How does a small protein grip a surface that mixes acidic patches, basic patches and exposed aromatic rings? Charged groups give up water when buried, so they need suitable partners, while rings offer room for nonpolar contact. That is the problem at this site on a HEAT repeat-containing protein from Paenibacillus.

The target sequence: MNNYFKNLTSEINSFKNWEDKLTDKSKEWETEYLHWDRIYLAVNKVLRYVPLNEWEIVDDELLLYALARDNEVENVLQLLIEYPEALKRLAYRAFSYEDYEARWQVAFGLGEIENKCDEVQELLTKFLQDENEYVRRRATFAIEKG

The starting binder, a helical protein of 71 residues: PPRRAALSEPEVYRALYRRLDEEFGAEVKDQRLIDEYARRLLAENPDRLADGWAFVEELDLDAFAEWARRQ

Predicted structure:
């Protein structure tokens, strides 16, 4: 694992350790974590400094996890939109990712990138067939923006 | 230091939108109504940005539903 991804892992582990100490989870429980800024910085550094050909499957899942947990404010998503090749890579991984909160955000993000090449449209078409209704609805909206 | 990190105006917009969309997005006739209402809330309530999480948490879902029916 690249050293930038080791740091992102450490920040995500801090979030998970905080989560383990919660006695009650509200609907938006993730928003009570005080150090999202450290997670966002770590995400920005992996996107900026680690070439995609050095990413491993575990790195893809780490980013999808961060994306899924940031479902209320969507700052991880806003970072990914600035890196279209990273977003497309994560889209291929997202089809098998259990958490629909990552899947709908990837579909939304594909609709936001400037260059809607054939690959992007094919990916969005696959999200239209997602098992989850919200993912399908967000994919529909993403296609209609294009 | 506040209990939660302060939200920027774009973050408040996205949180307001997400809450309305989660509750009403499958039912509205025009998805643009959610965008319009969220932006209107921000424009009409600039002082609420001092505590963006309270603004999001106090979102009146029934007020949106009533307003949307009249559109």
């Amino acid at each position: 694992m690249n050293n930038y991804f080791k740091n992102l892992t450490s920040e995500i582990n801090s979030f998970k350790n905080w989560e383990d100490k919660l006695t009650d989870k509200s609907k938006e429980w993730e928003t009570e974590y005080l150090h999202w800024d450290r997670i966002y910085l770590a995400v920005n550094k992996v996107l900026r400094y680690v070439p995609l050909n050095e990413w491993e499957i575990v790195d893809d899942e780490l980013l999808l996890y961060a994306l899924a947990r940031d479902n209320e404010v969507e700052n991880v998503l806003q970072l990914l939109i600035e890196y279209p090749e990273a977003l497309k890579r994560l889209a291929y991984r997202a089809f098998s990712y259990e958490d629909y909160e990552a899947r709908w955000q990837v579909a939304f993000g594909l609709g936001e990138i400037e260059n809607k090449c054939d690959e992007v449209q094919e990916l969005l078409t696959k999200f239209l067939q997602d098992e989850n209704e919200y993912v399908r609805r967000r994919a529909t909206f993403a296609i209609e923006k294009g | 230091p506040p209990r939660r990190a302060a939200l920027s105006e774009p973050e408040v917009y996205r949180a307001l939108y997400r809450r309305l969309d989660e509750e009403f997005g499958a039912e509205v006739k025009d998805q643009r109504l959610i965008d319009e209402y969220a932006r209107r809330l921000l424009a009409e309530n600039p002082d609420r940005l001092a505590d963006g999480w309270a603004f999001v948490e106090e979102l009146d879902l029934d007020a949106f539903a009533e307003w949307a029916r009249r559109q």

All structures and outcomes here are computed, and none has been measured. Each step makes substitutions in the baseline, the best binder so far, and is compared with it.

What does E11M do? The binder's E11, on its first helix, rests against target V73 and N75 and hydrogen bonds to the latter. The variant ranks far lower, and the model cannot place it reliably. Methionine has no carboxylate, so the lost hydrogen bond is a likely cause.

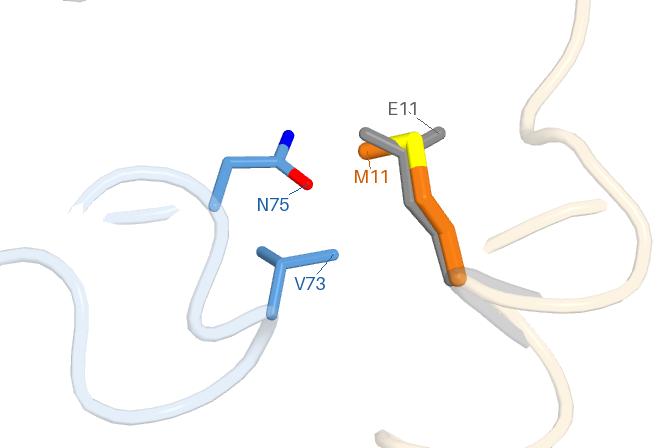
E11M laid onto the baseline pose near target V73 and N75, with the old side chain gray, the new one orange and target residues blue. Here and below, any dashes link polar atoms that lie close in one sampled model; the discussion ignores those that don't recur across predictions.

How about G25W/Q31E? The binder's G25, in the first helix, only grazes target R137, and its Q31, in the second, leans on target F141. Predicted binding is stronger, and this becomes the baseline. W25 lies against target E133, Y134 and R137, with a backbone hydrogen bond to R137, while E31 stays on F141. The large ring plausibly covers surface that glycine left bare, though either substitution could contribute.

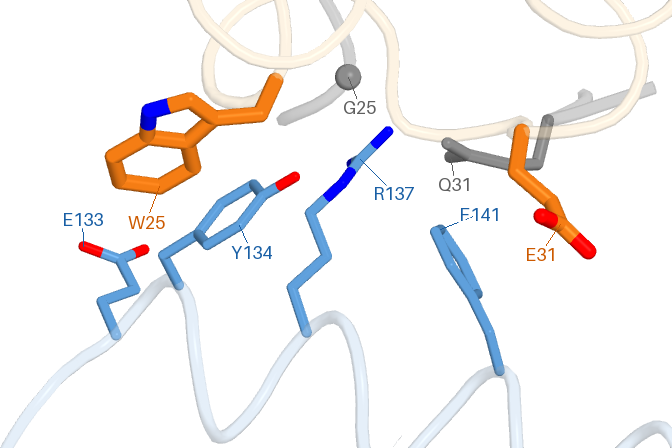
G25W/Q31E beside target E133, Y134, R137 and F141.

What happens with R19Y/E22L? On the first helix, R19 forms a salt bridge with target E28 but sits near the like-charged K27, and E22 is close to the target's acidic E72. The pair is expected to hurt badly, leaving no dependable pose. Losing the salt bridge may outweigh any relief from repulsion, but the two effects cannot be separated.

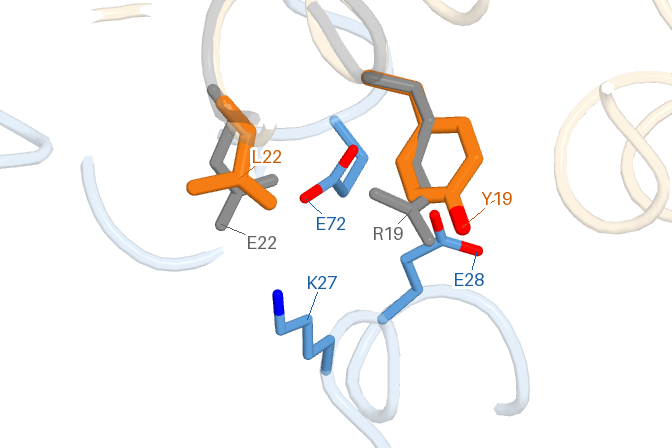
R19Y/E22L overlaid on the baseline pose, with target K27, E28 and E72.

Where does P2E/Y17F lead? P2, in the binder's opening loop, has no lasting contact, and Y17, on the first helix, brushes target R138 and F141. This design ranks higher and takes over as the baseline. E2 just reaches target L34, F17 still brushes R138, and the binder's R19 switches its salt bridge from target E28 to E72. Such light contacts do not explain the gain.

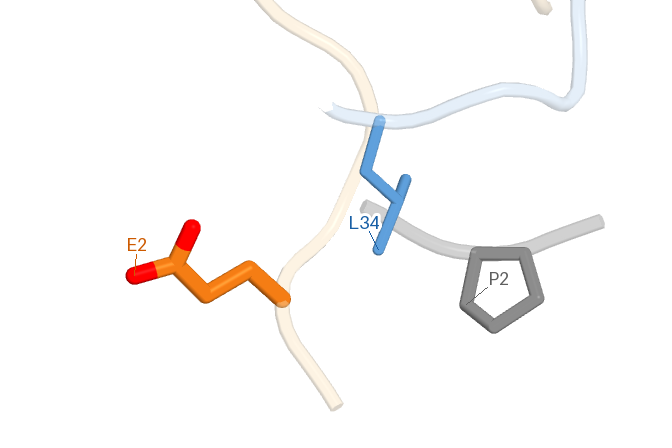
P2E near target L34, with the old binder laid onto the new pose.

And F17V/W25G? F17 skims target R138, while W25 covers target E133, Y134 and R137. By the model, the variant is much less likely to bind, and its position is uncertain. Removing the tryptophan's broad contact is a plausible reason, although valine also suits a helix poorly.

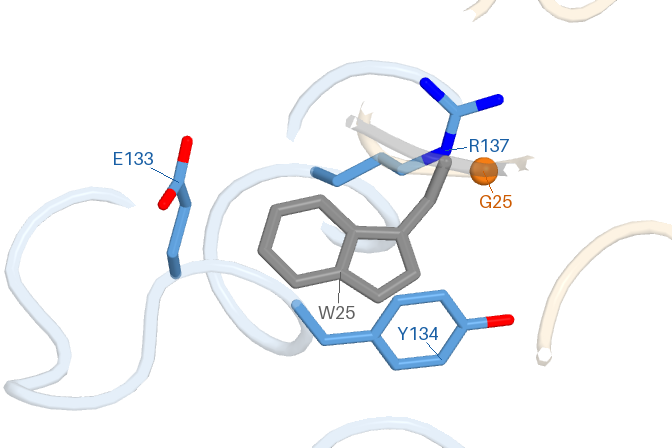
W25G superimposed on the baseline pose, with target E133, Y134 and R137.

What comes of R14M/W25Y? R14, on the first helix, hydrogen bonds to target N75 and the backbone of V73, and rests on Q78. W25 lies on the patch around target Y134. Predicted binding is far weaker, with no trustworthy pose. Methionine cannot donate arginine's hydrogen bonds, and tyrosine offers a smaller ring, so either could be responsible.

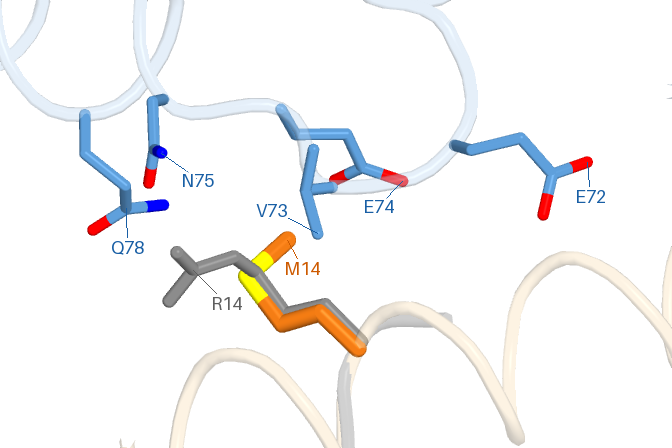
R14M placed on the baseline pose among target E72, V73, E74, N75 and Q78.

Does W67F make a difference? W67, in the binder's last helix, has no steady contact with the target. The variant ranks lower. F67 makes none either, and the binder's R19 regains its salt bridge to target E28. The contacts do not account for the drop, which might arise within the binder's own fold.

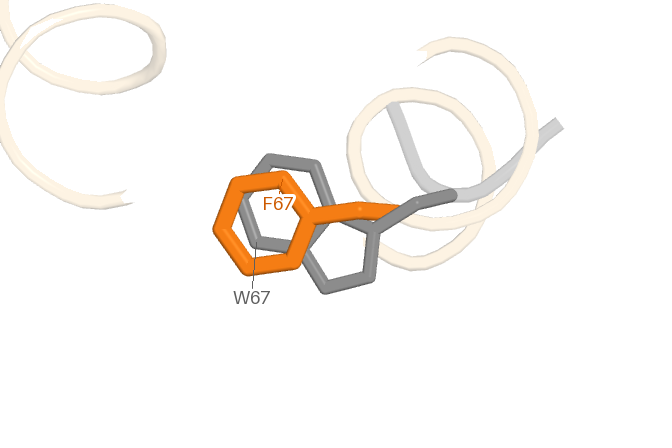
W67F, with no target residue close enough to draw.

How does R14N/E31M fare? R14 engages target V73, N75 and Q78, and the binder's E31 rests on target F141. The combination is expected to hurt a great deal. N14 keeps the hydrogen bond to V73's backbone and touches target E74, but no longer reaches N75 or Q78. M31 spreads across target R137, R138 and F141, while the binder's R4 loses its salt bridge to target E32. Asparagine may simply be too short.

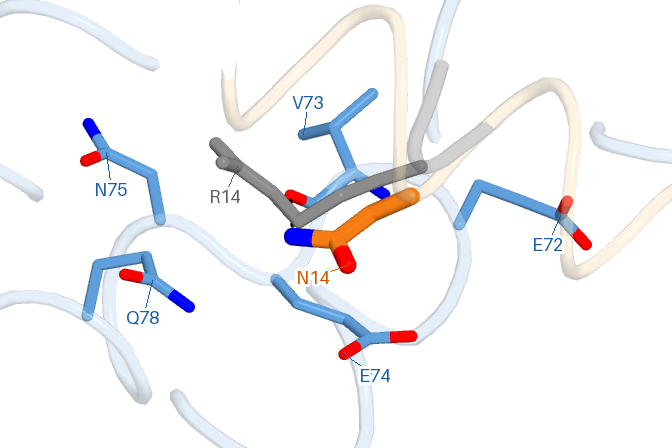
R14N with target E72, V73, E74, N75 and Q78.

What about R14N alone? It replaces the same arginine linking target V73, N75 and Q78. The design ranks far lower, and no convincing pose emerges. This substitution is enough to cause a large drop. Taken with the methionine variant, it suggests that the position needs both reach and hydrogen bond donors.

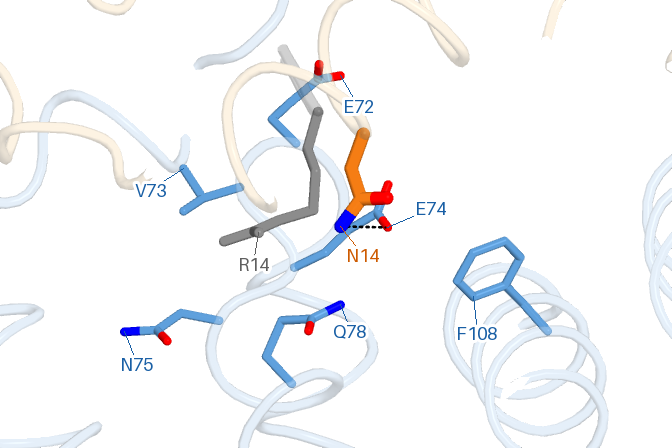
R14N near target E72, V73, E74, N75, Q78 and F108.

What is the effect of L7V/E22D? L7, in the opening loop, has no stable contact, and E22 sits near the target's acidic E28, E72 and E101. Predicted binding is much weaker, and the model settles on no clear arrangement. Aspartate keeps the negative charge and is less suited to a helix, but the contacts leave the cause open.

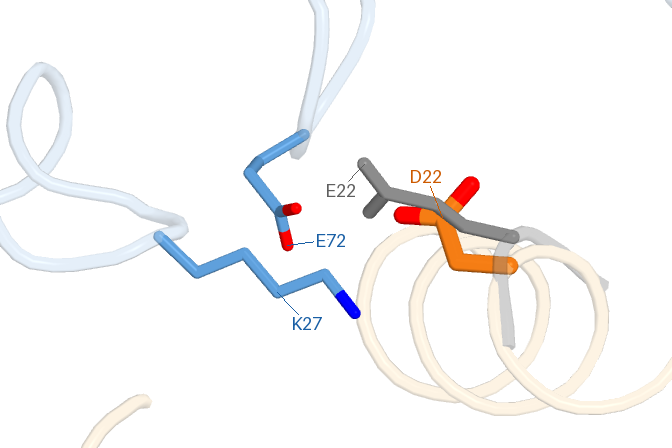
E22D laid onto the baseline pose beside target K27 and E72.

What does A26P bring? A26, at the end of the first helix, makes no regular contact with the target. The substitution is expected to help and joins the baseline. P26 also stays clear of the target, but the binder's R4 gains a hydrogen bond to the backbone of target T31, and its L7 settles against target V73. Proline may stiffen the turn out of the helix, helping indirectly.

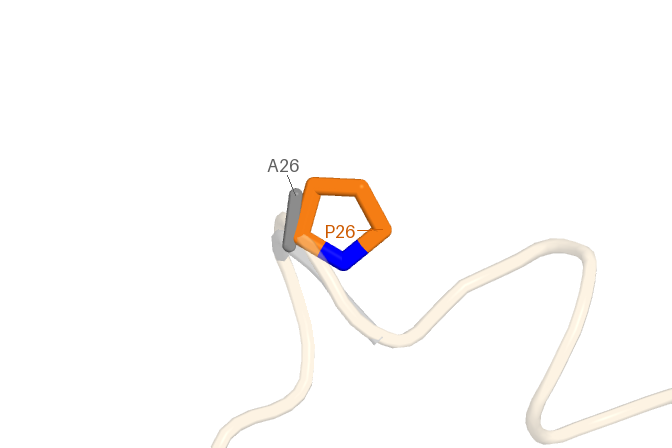
A26P, which has no target residue near enough to show.

How does the model judge E11D/R19E? E11 contacts target V73 and N75, while R19 lies against target E28 and E72, forming a salt bridge with E72. The variant is far less likely to bind, by the model, which finds no reliable pose. Aspartate may fall short of N75, and glutamate at 19 would face two acids. Either could explain the result.

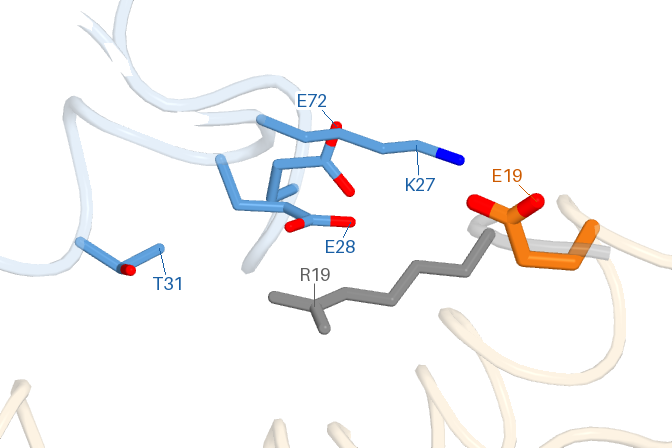
R19E with target K27, E28, T31 and E72.

What follows from R3L? R3, in the opening loop, now only brushes target L34. The design ranks far lower and cannot be positioned with confidence. So faint a contact does not explain this. In the starting design R3 paired with target E32, so its positive charge may still matter.

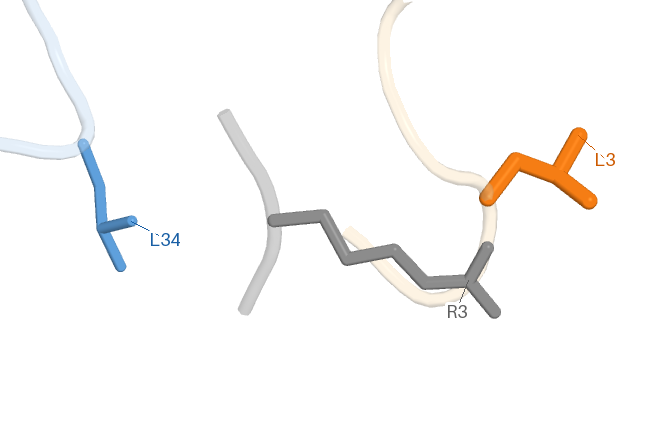
R3L overlaid on the baseline pose next to target L34.

What if the substitutions are E2P/W25G? E2 grazes target L34, and W25 covers target E133, Y134 and R137. Predicted binding is far weaker. P2 grazes L34 much as before, but G25 retains only a faint touch on R137, and the binder's R18 stops resting against target Y134. The missing ring is the likelier cause, though it is not tested alone.

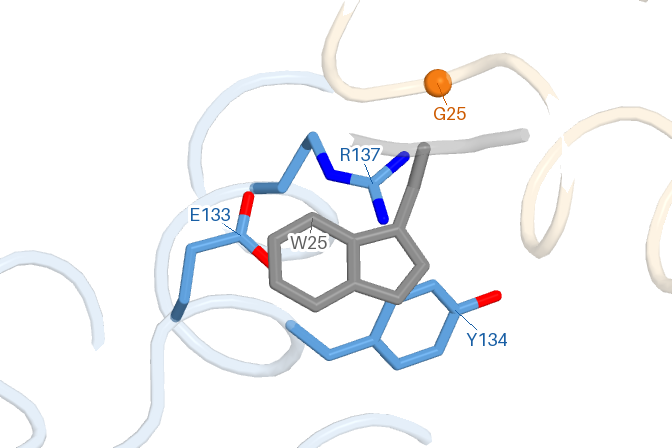
W25G beside target E133, Y134 and R137.

How does K29E/W53L turn out? K29, in the loop after the first helix, skims target R137 and F141. W53, on the fourth helix, lies against target T31 and V73. Together they are expected to hurt substantially. E29 makes a backbone hydrogen bond to R137, but L53 reaches only T31, and the binder's L7 also leaves V73. Leucine may be too small to span the patch, though the charge reversal could contribute.

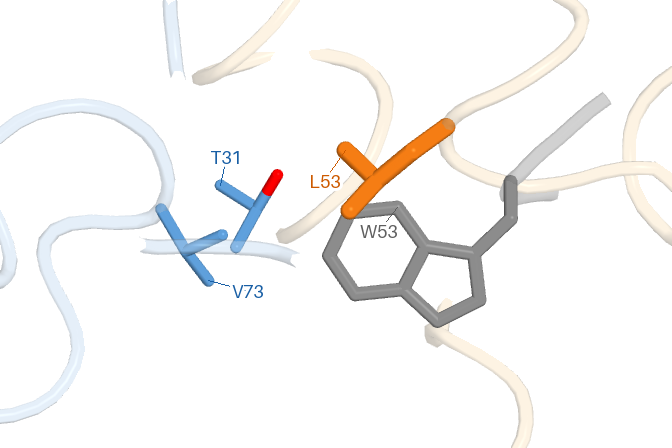
W53L with target T31 and V73.

And what of A15R? A15, on the first helix, sits against target E72. The variant ranks lower. R15 forms a salt bridge with target E28 and touches E72 and V73, but the binder's R19 loses contact with E28, and its L7 with V73. The larger side chain appears to crowd out its neighbours.

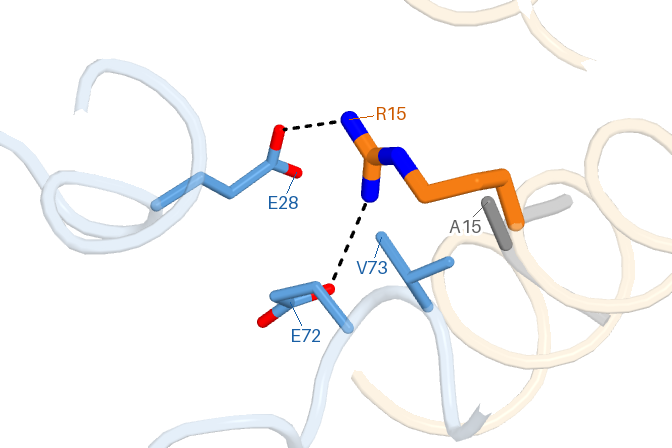
A15R among target E28, E72 and V73.

The best design is the baseline carrying P2E/Y17F/G25W/A26P/Q31E. It ranks far higher than the start and has a confidently predicted interface.

Its sequence: PERRAALSEPEVYRALFRRLDEEFWPEVKDERLIDEYARRLLAENPDRLADGWAFVEELDLDAFAEWARRQ

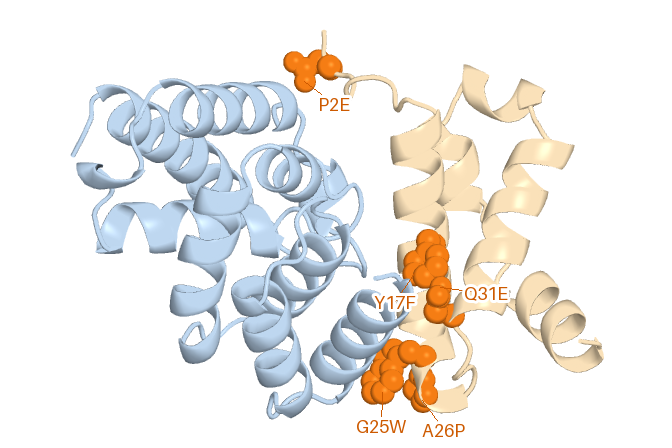
The final complex, with the target pale blue, the binder pale orange and side chains that differ from the start as orange spheres.

What does this target want from a binder? The predictions favor a first helix whose long polar side chains match each patch: glutamate at 11 and arginine at 14 for target N75 and V73, and arginine at 19 for target E28 and E72. Small alanine at 15 seems to leave them room. The binder's R18 pairs with target E101, its D21 with R137 and R138, its E23 with K27, and its R4 with E32, although no step tests these directly.

The predictions also favor tryptophan at 25 over target Y134 and at 53 over target T31 and V73, with the caveat that both were only changed alongside other residues. Away from close contact, they favor keeping the binder's R3, P26 and W67. They argue against shortening or removing the polar groups at 11 and 14, putting an acid at 19, shrinking the tryptophans, or adding bulk at 15, even when it brings a new salt bridge.